Editing a nanobody against a BrnT family toxin

The target is a BrnT family toxin: MFEWDEEKNRSNIRKHGVGFQTAIRIFEGAVLSWVDERAAYGETRYHSIGQIEGIVFLAVIHTDRAGRTRIISARPANRRERKRYDEEIRKRTEP

The starting nanobody, numbered sequentially along its chain, is: EVQLVESGGGLVQPGGSLRLSCAASGRTSSTVLLGWYRQAPGKGRELVAGIDPPISRTGYADSVKGRFTISRDNAKNTLYLQMNSLRPEDTAVYYCAFSFVSLGNFRPRVYDYWGQGTLVTVSS

Folding the sequences together gives this model.
Amino acid sequence: MFEWDEEKNRSNIRKHGVGFQTAIRIFEGAVLSWVDERAAYGETRYHSIGQIEGIVFLAVIHTDRAGRTRIISARPANRRERKRYDEEIRKRTEP
Amino acid sequence: EVQLVESGGGLVQPGGSLRLSCAASGRTSSTVLLGWYRQAPGKGRELVAGIDPPISRTGYADSVKGRFTISRDNAKNTLYLQMNSLRPEDTAVYYCAFSFVSLGNFRPRVYDYWGQGTLVTVSS
């Protein structure tokens, strides 16, 4: 279950070319998530890397709000993030 | 480095209840995947219950649904497993496990850290 602030979504589209409705699709497949250590106190934020339609890797910042996933920002993943995704997937799924 | 210590295991009669605790110490603020596993003699390690906060998912093995409840207390860095209506087939060593990353599943290979285990024996 996803939620977001619509004004943040519009701002994110202007800044990064990525809408949150599109970004949440990374959670339909293999997604790598970890704690965003830069997150503000009072809530835990997560950094997630995933793929949309097998073409585009996105980096998504989000938080848990009582079982709902609140989207904070989304942008194209950089090379380091894509490399980490590949490495962690291989390390943790290969028998 | 994270260290995990399980407690709460013991001998209990069928139909009884136990609450397992897993106290985490060290770098605990970065943990994102949490789980309870068990291993009965001669069997592989199997999922009992898991929490995947980044994707807002809680999962249970079919054999424990409705009887076991996983929960956590972030302030105490402690993971719990409430086990009710215990059966002899629940007899196993129970392990907690933590990871700094989530891959959207509860496979044992995803977890970075494992506790030493706590024995639960369900017998009359």
């Amino acid at each position: 279950m996803f939620e977001w602030d619509e004004e943040k979504n519009r701002s994110n589209i202007r800044k990064h070319g990525v809408g949150f409705q599109t970004a949440i699709r990374i959670f339909e497949g293999a997604v790598l998530s970890w704690v965003d250590e830069r997150a503000a106190y009072g809530e835990t934020r997560y950094h997630s890397i995933g793929q949309i339609e097998g073409i585009v890797f996105l980096a998504v910042i989000h938080t848990d709000r009582a079982g709902r996933t609140r989207i904070i920002s989304a942008r194209p993943a950089n090379r380091r993030e894509r490399k980490r995704y590949d490495e962690e997937i291989r390390k943790r799924t290969e028998p | 480095e994270v260290q995990l210590v399980e407690s709460g295991g013991g001998l209990v009669q069928p139909g009884g209840s136990l609450r397992l605790s897993c106290a985490a110490s060290g770098r605990t603020s970065s943990t994102v995947l949490l789980g309870w596993y068990r291993q009965a003699p001669g069997k592989g390690r199997e999922l009992v219950a898991g929490i995947d906060p980044p994707i807002s998912r809680t999962g249970y093995a079919d054999s424990v649904k409705g009887r076991f409840t996983i929960s956590r207390d972030n302030a105490k860095n402690t993971l719990y497993l409430q086990m009710n209506s215990l059966r002899p087939e629940d007899t196993a060593v129970y392990y907690c496990a933590f990871s700094f990353v989530s891959l959207g599943n509860f496979r044992p290979r995803v977890y970075d850290y494992w506790g030493q285990g706590t024995l639960v024996t369900v017998s009359s």

Nothing here is measured: every structure and every effect on binding is a computed prediction.

Is the I55→S/R109→Y mutant going to bind the target worse? Yes, far worse by prediction. In the starting design, our first template, the binder's I55 in CDR2 rests against target F27, while its R109 in CDR3 lies along R92 and P95 and hydrogen-bonds to the backbone of K91 and E94. The mutant cannot be placed reliably. Losing either the hydrophobic contact or arginine's flexible reach could be responsible.

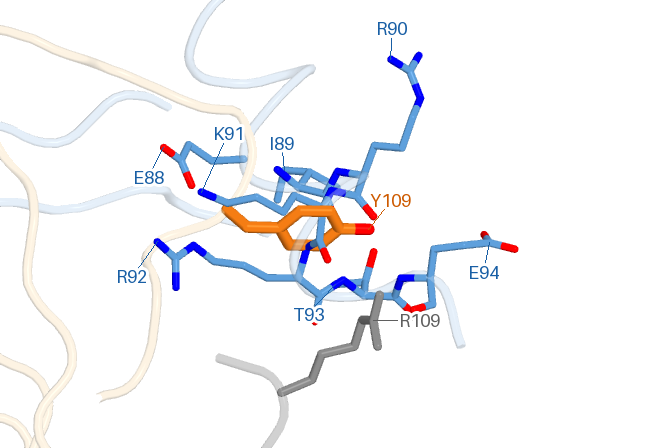
R109→Y laid onto the template's pose near target K91, R92 and E94, with the old side chain gray, the new one orange and target residues blue. Throughout, dashed lines are the polar contacts of just the one model drawn; the description keeps to bonds found in a majority of the models.

Does S102→P/R109→G make this nanobody a better binder? No, a much worse one is predicted, again without a dependable pose. The template's S102, in CDR3, forms a backbone-to-backbone hydrogen bond with S33 on a target strand. Proline has no amide hydrogen and may spoil that pairing, while glycine removes the entire side chain at 109.

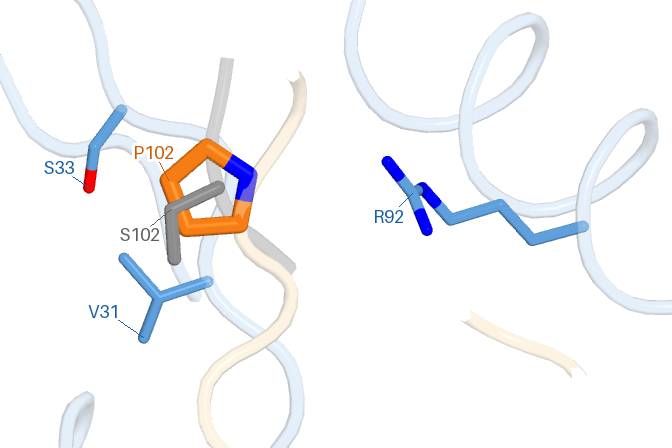
S102→P with target V31, S33 and R92.

If the G104→R/Y111→R mutant were made, would it lose grip on the target? Yes, its predicted grip loosens greatly. These CDR3 residues only graze the target in the template, G104 at V31 and Y111 at R92, and the mutant finds no convincing position. Added positive charge may be unwelcome near the target's R92, or the loop may need its glycine.

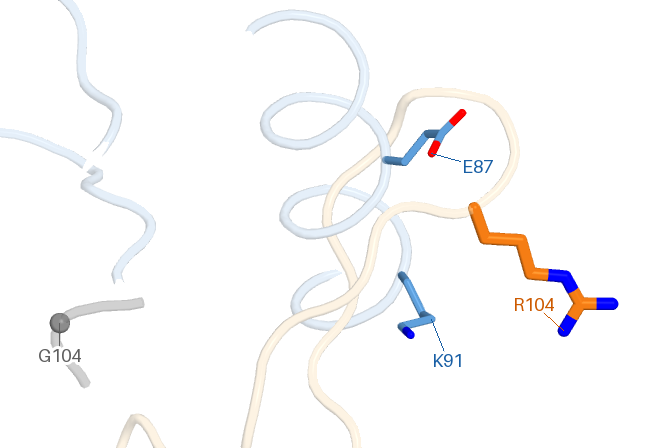
G104→R laid onto the template's pose, with target E87 and K91.

Would D112→N hurt the binder's grip? Yes, it is expected to weaken binding. D112 in CDR3 forms a salt bridge with R92 on a target helix, whereas asparagine, similar in shape but neutral, keeps no lasting contact. The binder's S56 also loses its hydrogen bond to T69, and its L103 parts from I89. The negative charge seems to matter here.

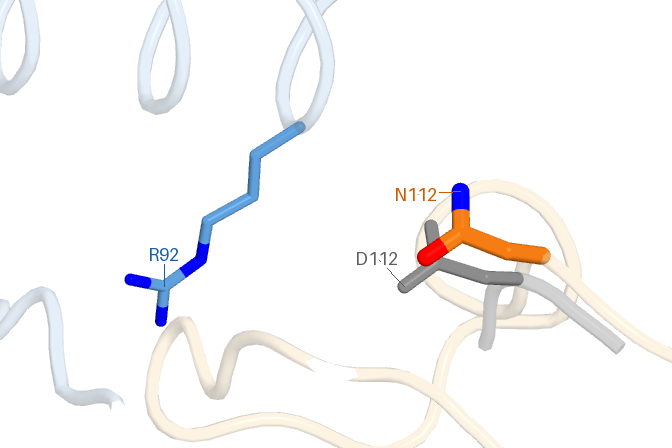
D112→N with target R92.

Tighter or looser binding after S30→R/V110→A? Tighter, by prediction. In CDR1, serine's hydrogen bond to target E37 becomes a salt bridge, with arginine also lying against the glutamate. In CDR3, alanine preserves the backbone bond from 110 to target R92. Elsewhere, the binder's S99 gains a hydrogen bond to R92 and L103 meets E88, though V32 leaves V35 and S56 loses T69. Charge pairing is a plausible benefit, but neither edit is tested alone. Both enter the template.

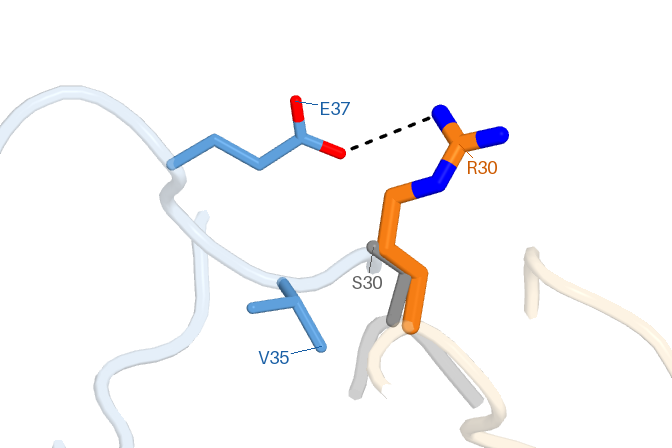
S30→R with target V35 and E37.

Is the L103→V/R109→K mutant going to bind worse? No, it is modelled to bind better. Valine gives up leucine's contact with target L32 but stays against E88, I89 and R92 on the helix. Lysine still lies along R92 and E94, and now hydrogen-bonds to the backbone of P95 as well as E94. The binder's N105 also gains a bond to R92's backbone. These conservative edits may together seat CDR3 more snugly, and both are carried forward.

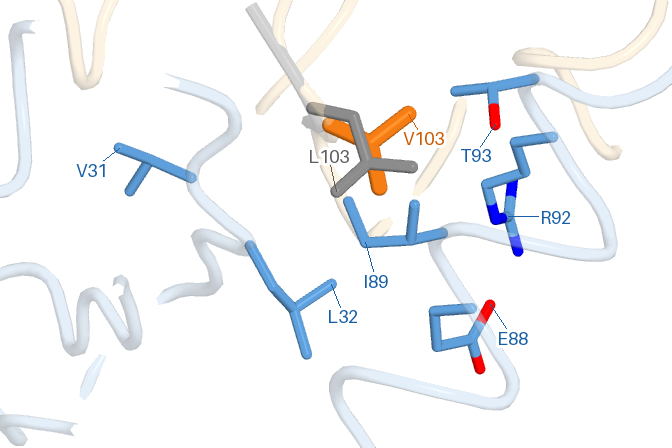
L103→V with target L32, E88, I89 and R92.

Does A110→Q make a better binder? No, a worse one is predicted. The backbone bond to target R92 survives, but the binder's N105 and K109 lose their contacts with R92, and D112 loses a salt bridge the template makes with K91. Since 110 binds through its backbone, a longer side chain may simply disturb its neighbours.

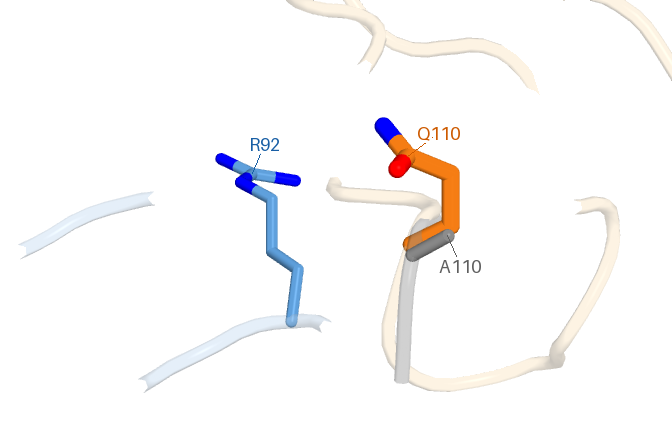
A110→Q with target R92.

If the P53→L mutant were made, would it lose grip? No, its computed grip tightens. This CDR2 position only brushes target Y46, whether it holds proline or leucine, so the contacts do not explain the gain. Freeing the backbone from proline's ring might help the loop settle. L53 joins the template.

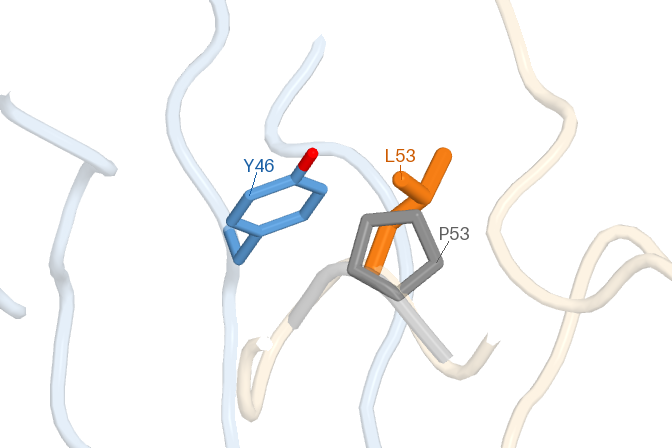
P53→L with target Y46.

Would R30→K hurt the binder's grip? No, predicted binding holds about steady. Lysine rests against target E37 and forms a salt bridge just as arginine does, and the binder's V103 picks up a contact with L32. Either long, positive side chain appears to serve, and the template keeps R30.

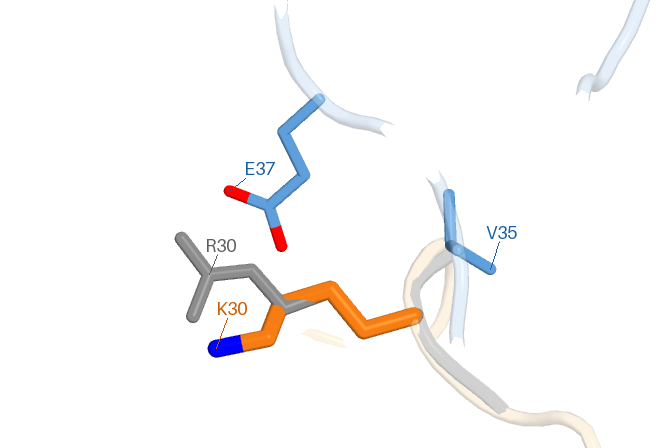
R30→K with target V35 and E37.

Tighter or looser binding after R107→M? Neither, really, in the prediction. R107 in CDR3 leans on target T93 and hydrogen-bonds to its backbone, while methionine only skims R92 and T93. That bond looks dispensable, although the template stays unchanged.

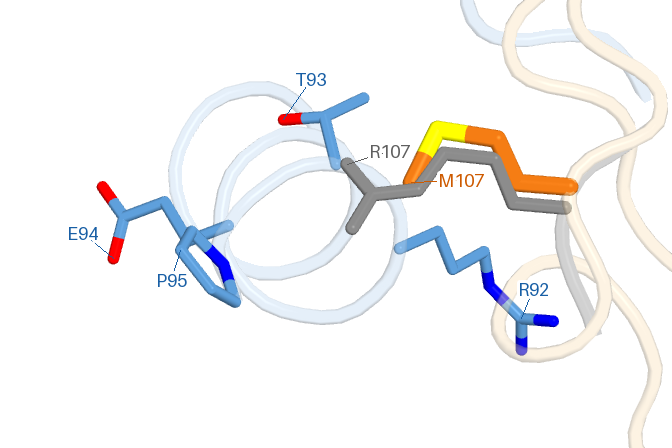
R107→M with target R92, T93, E94 and P95.

Is the P54→M/R107→L mutant going to bind worse? Yes, the prediction is far worse. P54 in CDR2 sits against S33 and Y46 on the target's strands, and methionine extends that contact to H62. Leucine at 107 loses the bond to T93. Despite small gains elsewhere, the binder's I55 leaves F27, V103 leaves E88, and K109 loses its bond to P95. Because R107→M is tolerated, suspicion falls on the larger residue at 54, though it is not isolated.

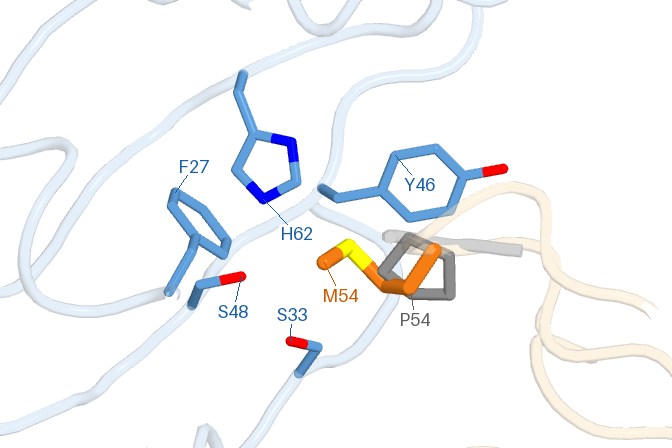
P54→M with target F27, S33, Y46 and H62.

Does P54→A/A110→N make a better binder? No, a worse one is expected. Alanine at 54 keeps target Y46 and gains a backbone bond to H62, but loses S33. Asparagine at 110 keeps the backbone bond to R92 and also presses against it. Meanwhile the binder's S99, V103 and D112 lose their links to R92, E88 and K91 respectively. Either edit could be costly, and the second echoes A110→Q.

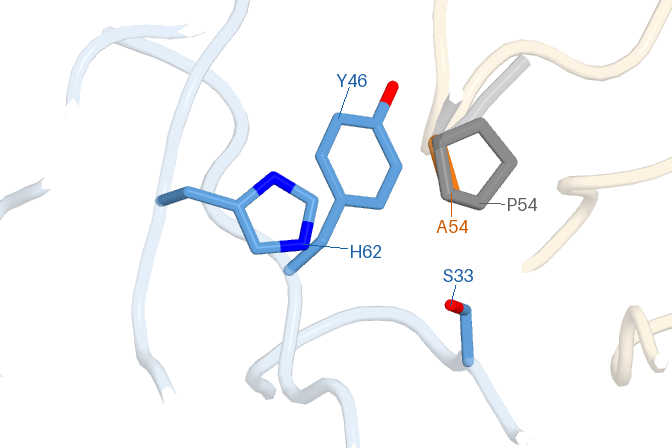
P54→A with target S33, Y46 and H62.

If the V32→R/P54→G mutant were made, would it lose grip? Yes, its modelled grip loosens sharply. The binder's V32, in CDR1, nestles against the target's aromatic W34 and Y46; arginine retains these contacts and adds a hydrogen bond to S33. Glycine at 54 is left only faintly touching Y46 and D64. The binder's L53 gains a backbone bond to Y46, but V103 loses E88. Placing a charge on this aromatic patch, or giving up proline's ring and rigidity, may outweigh the new bonds.

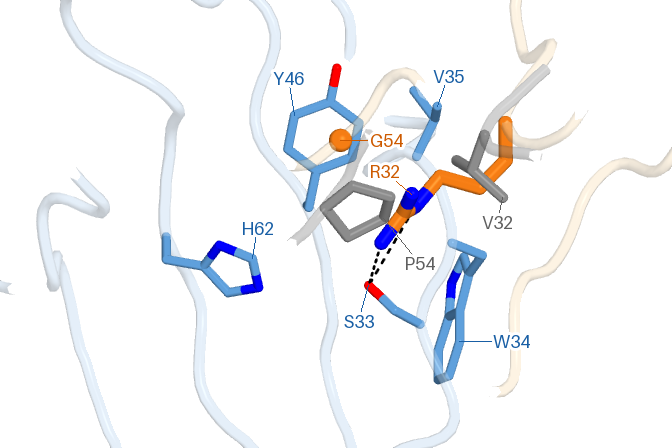
V32→R/P54→G with target S33, W34, Y46 and H62.

Would S29→G/D112→G hurt the binder's grip? Yes, weaker binding is predicted. Position 29 in CDR1 hardly reaches target V35 before or after. Glycine at 112, however, forfeits the salt bridges to K91 and R92, and the binder's S99 loses its bond to R92. Together with D112→N, this points to the missing charge as the likelier cause.

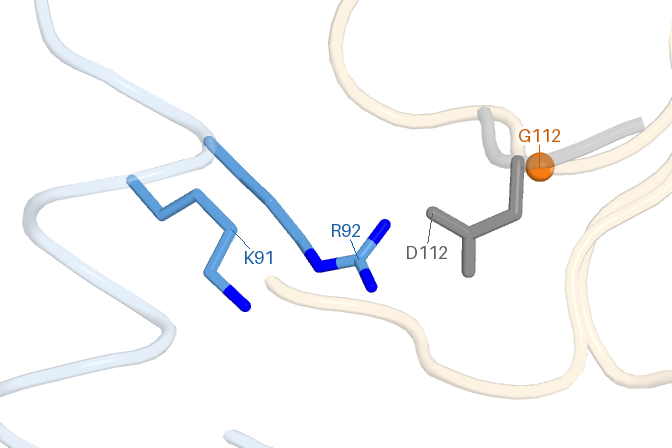
D112→G with target K91 and R92.

Tighter or looser binding after V101→W/S102→N? Much looser, by prediction. V101 in CDR3 rests on target R92, and tryptophan spreads onto L32, W34, R84 and E88 too. Asparagine keeps the backbone pairing with S33 and adds close contact there. Yet the binder's I55 comes away from F27, and V103 from E88. The extra bulk may wedge the partners out of their preferred alignment.

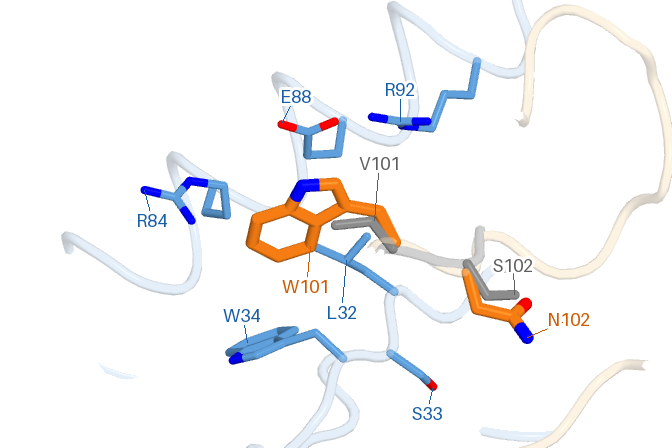
V101→W/S102→N with target L32, S33, W34, R84, E88 and R92.

Is the N105→S mutant going to bind worse? No, about equally well in the prediction. Asparagine's hydrogen bond to the backbone of target R92 disappears, and the shorter serine only grazes R92 and T93. This CDR3 bond therefore seems to contribute little. The template retains N105.

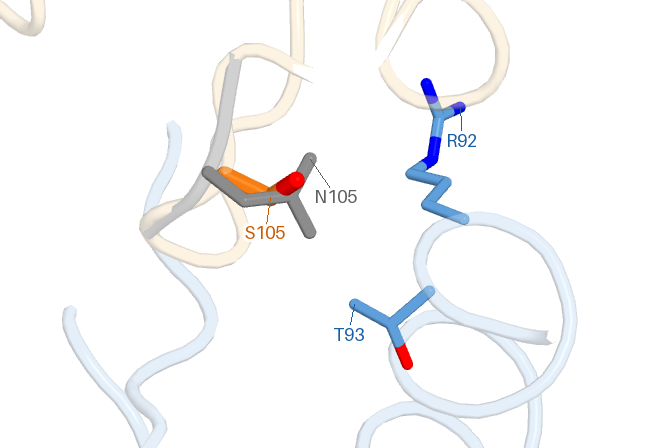
N105→S with target R92 and T93.

Does V103→W/G104→V make a better binder? No, a far worse one is computed. Tryptophan keeps target I89 and R92, loses E88, and reaches A30 and T93; valine at 104 also meets the target's A30. CDR2 gains contacts with H62 and G67, but the binder's S99 and A110 lose their hydrogen bonds to R92, and R107 its bond to T93. The enlarged residues probably push CDR3 out of place along the helix.

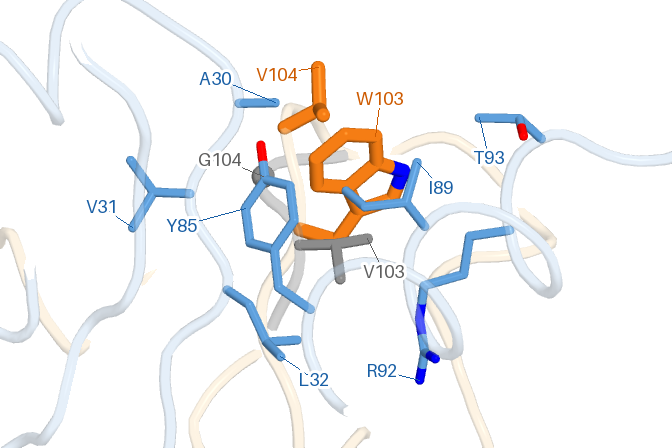
V103→W/G104→V with target A30, I89, R92 and T93.

If the Y111→W mutant were made, would it lose grip? No, its predicted grip stays much the same. Either aromatic ring lies at the fringe of target R92. The binder's K109 loses its bond to E94 and D112 its salt bridge to K91, apparently at little cost. The template keeps Y111.

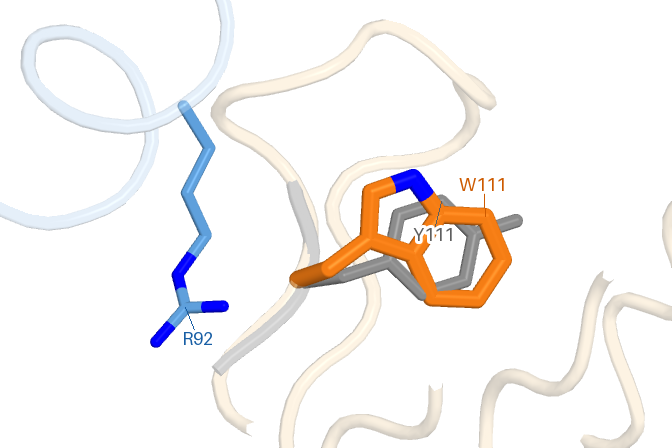
Y111→W with target R92.

The best design overall carries S30→R/P53→L/L103→V/R109→K/V110→A. It is predicted to bind far better than the starting nanobody, with a confidently modelled interface: EVQLVESGGGLVQPGGSLRLSCAASGRTSRTVLLGWYRQAPGKGRELVAGIDLPISRTGYADSVKGRFTISRDNAKNTLYLQMNSLRPEDTAVYYCAFSFVSVGNFRPKAYDYWGQGTLVTVSS

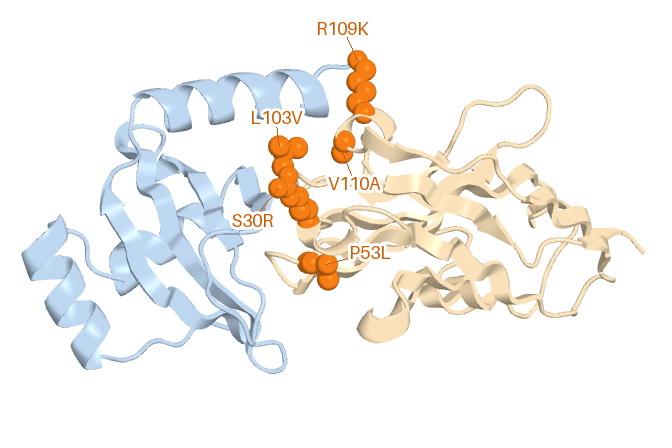
The final complex, with the target pale blue, the binder pale orange and side chains that differ from the start as orange spheres.

What does this target want from a binder? The predictions favor a CDR3 wrapped around the target's R92. That means an acidic residue at binder position 112, compact hydrophobic valines at 101 and 103, and a small residue at 110, whose backbone does the bonding. Binder S99 adds a hydrogen bond to R92, and lysine at 109 reaches the backbone of target E94 and P95.

Along the target's strands, the predictions favor keeping the backbone pairing of binder S102 with S33, and nonpolar binder residues V32 and P54 against the surface around Y46. Nearby, binder I55 covers target F27, S56 bonds to D64, and leucine beats proline at 53. Arginine or lysine at binder position 30 complements target E37. Positions 105, 107 and 111 each tolerate a substitution.

The predictions argue against neutralizing D112 or putting a larger polar side chain at 110. They also caution, on the evidence of paired edits only, against replacing P54 or crowding positions 101 to 104, where added contacts come with much weaker predicted binding.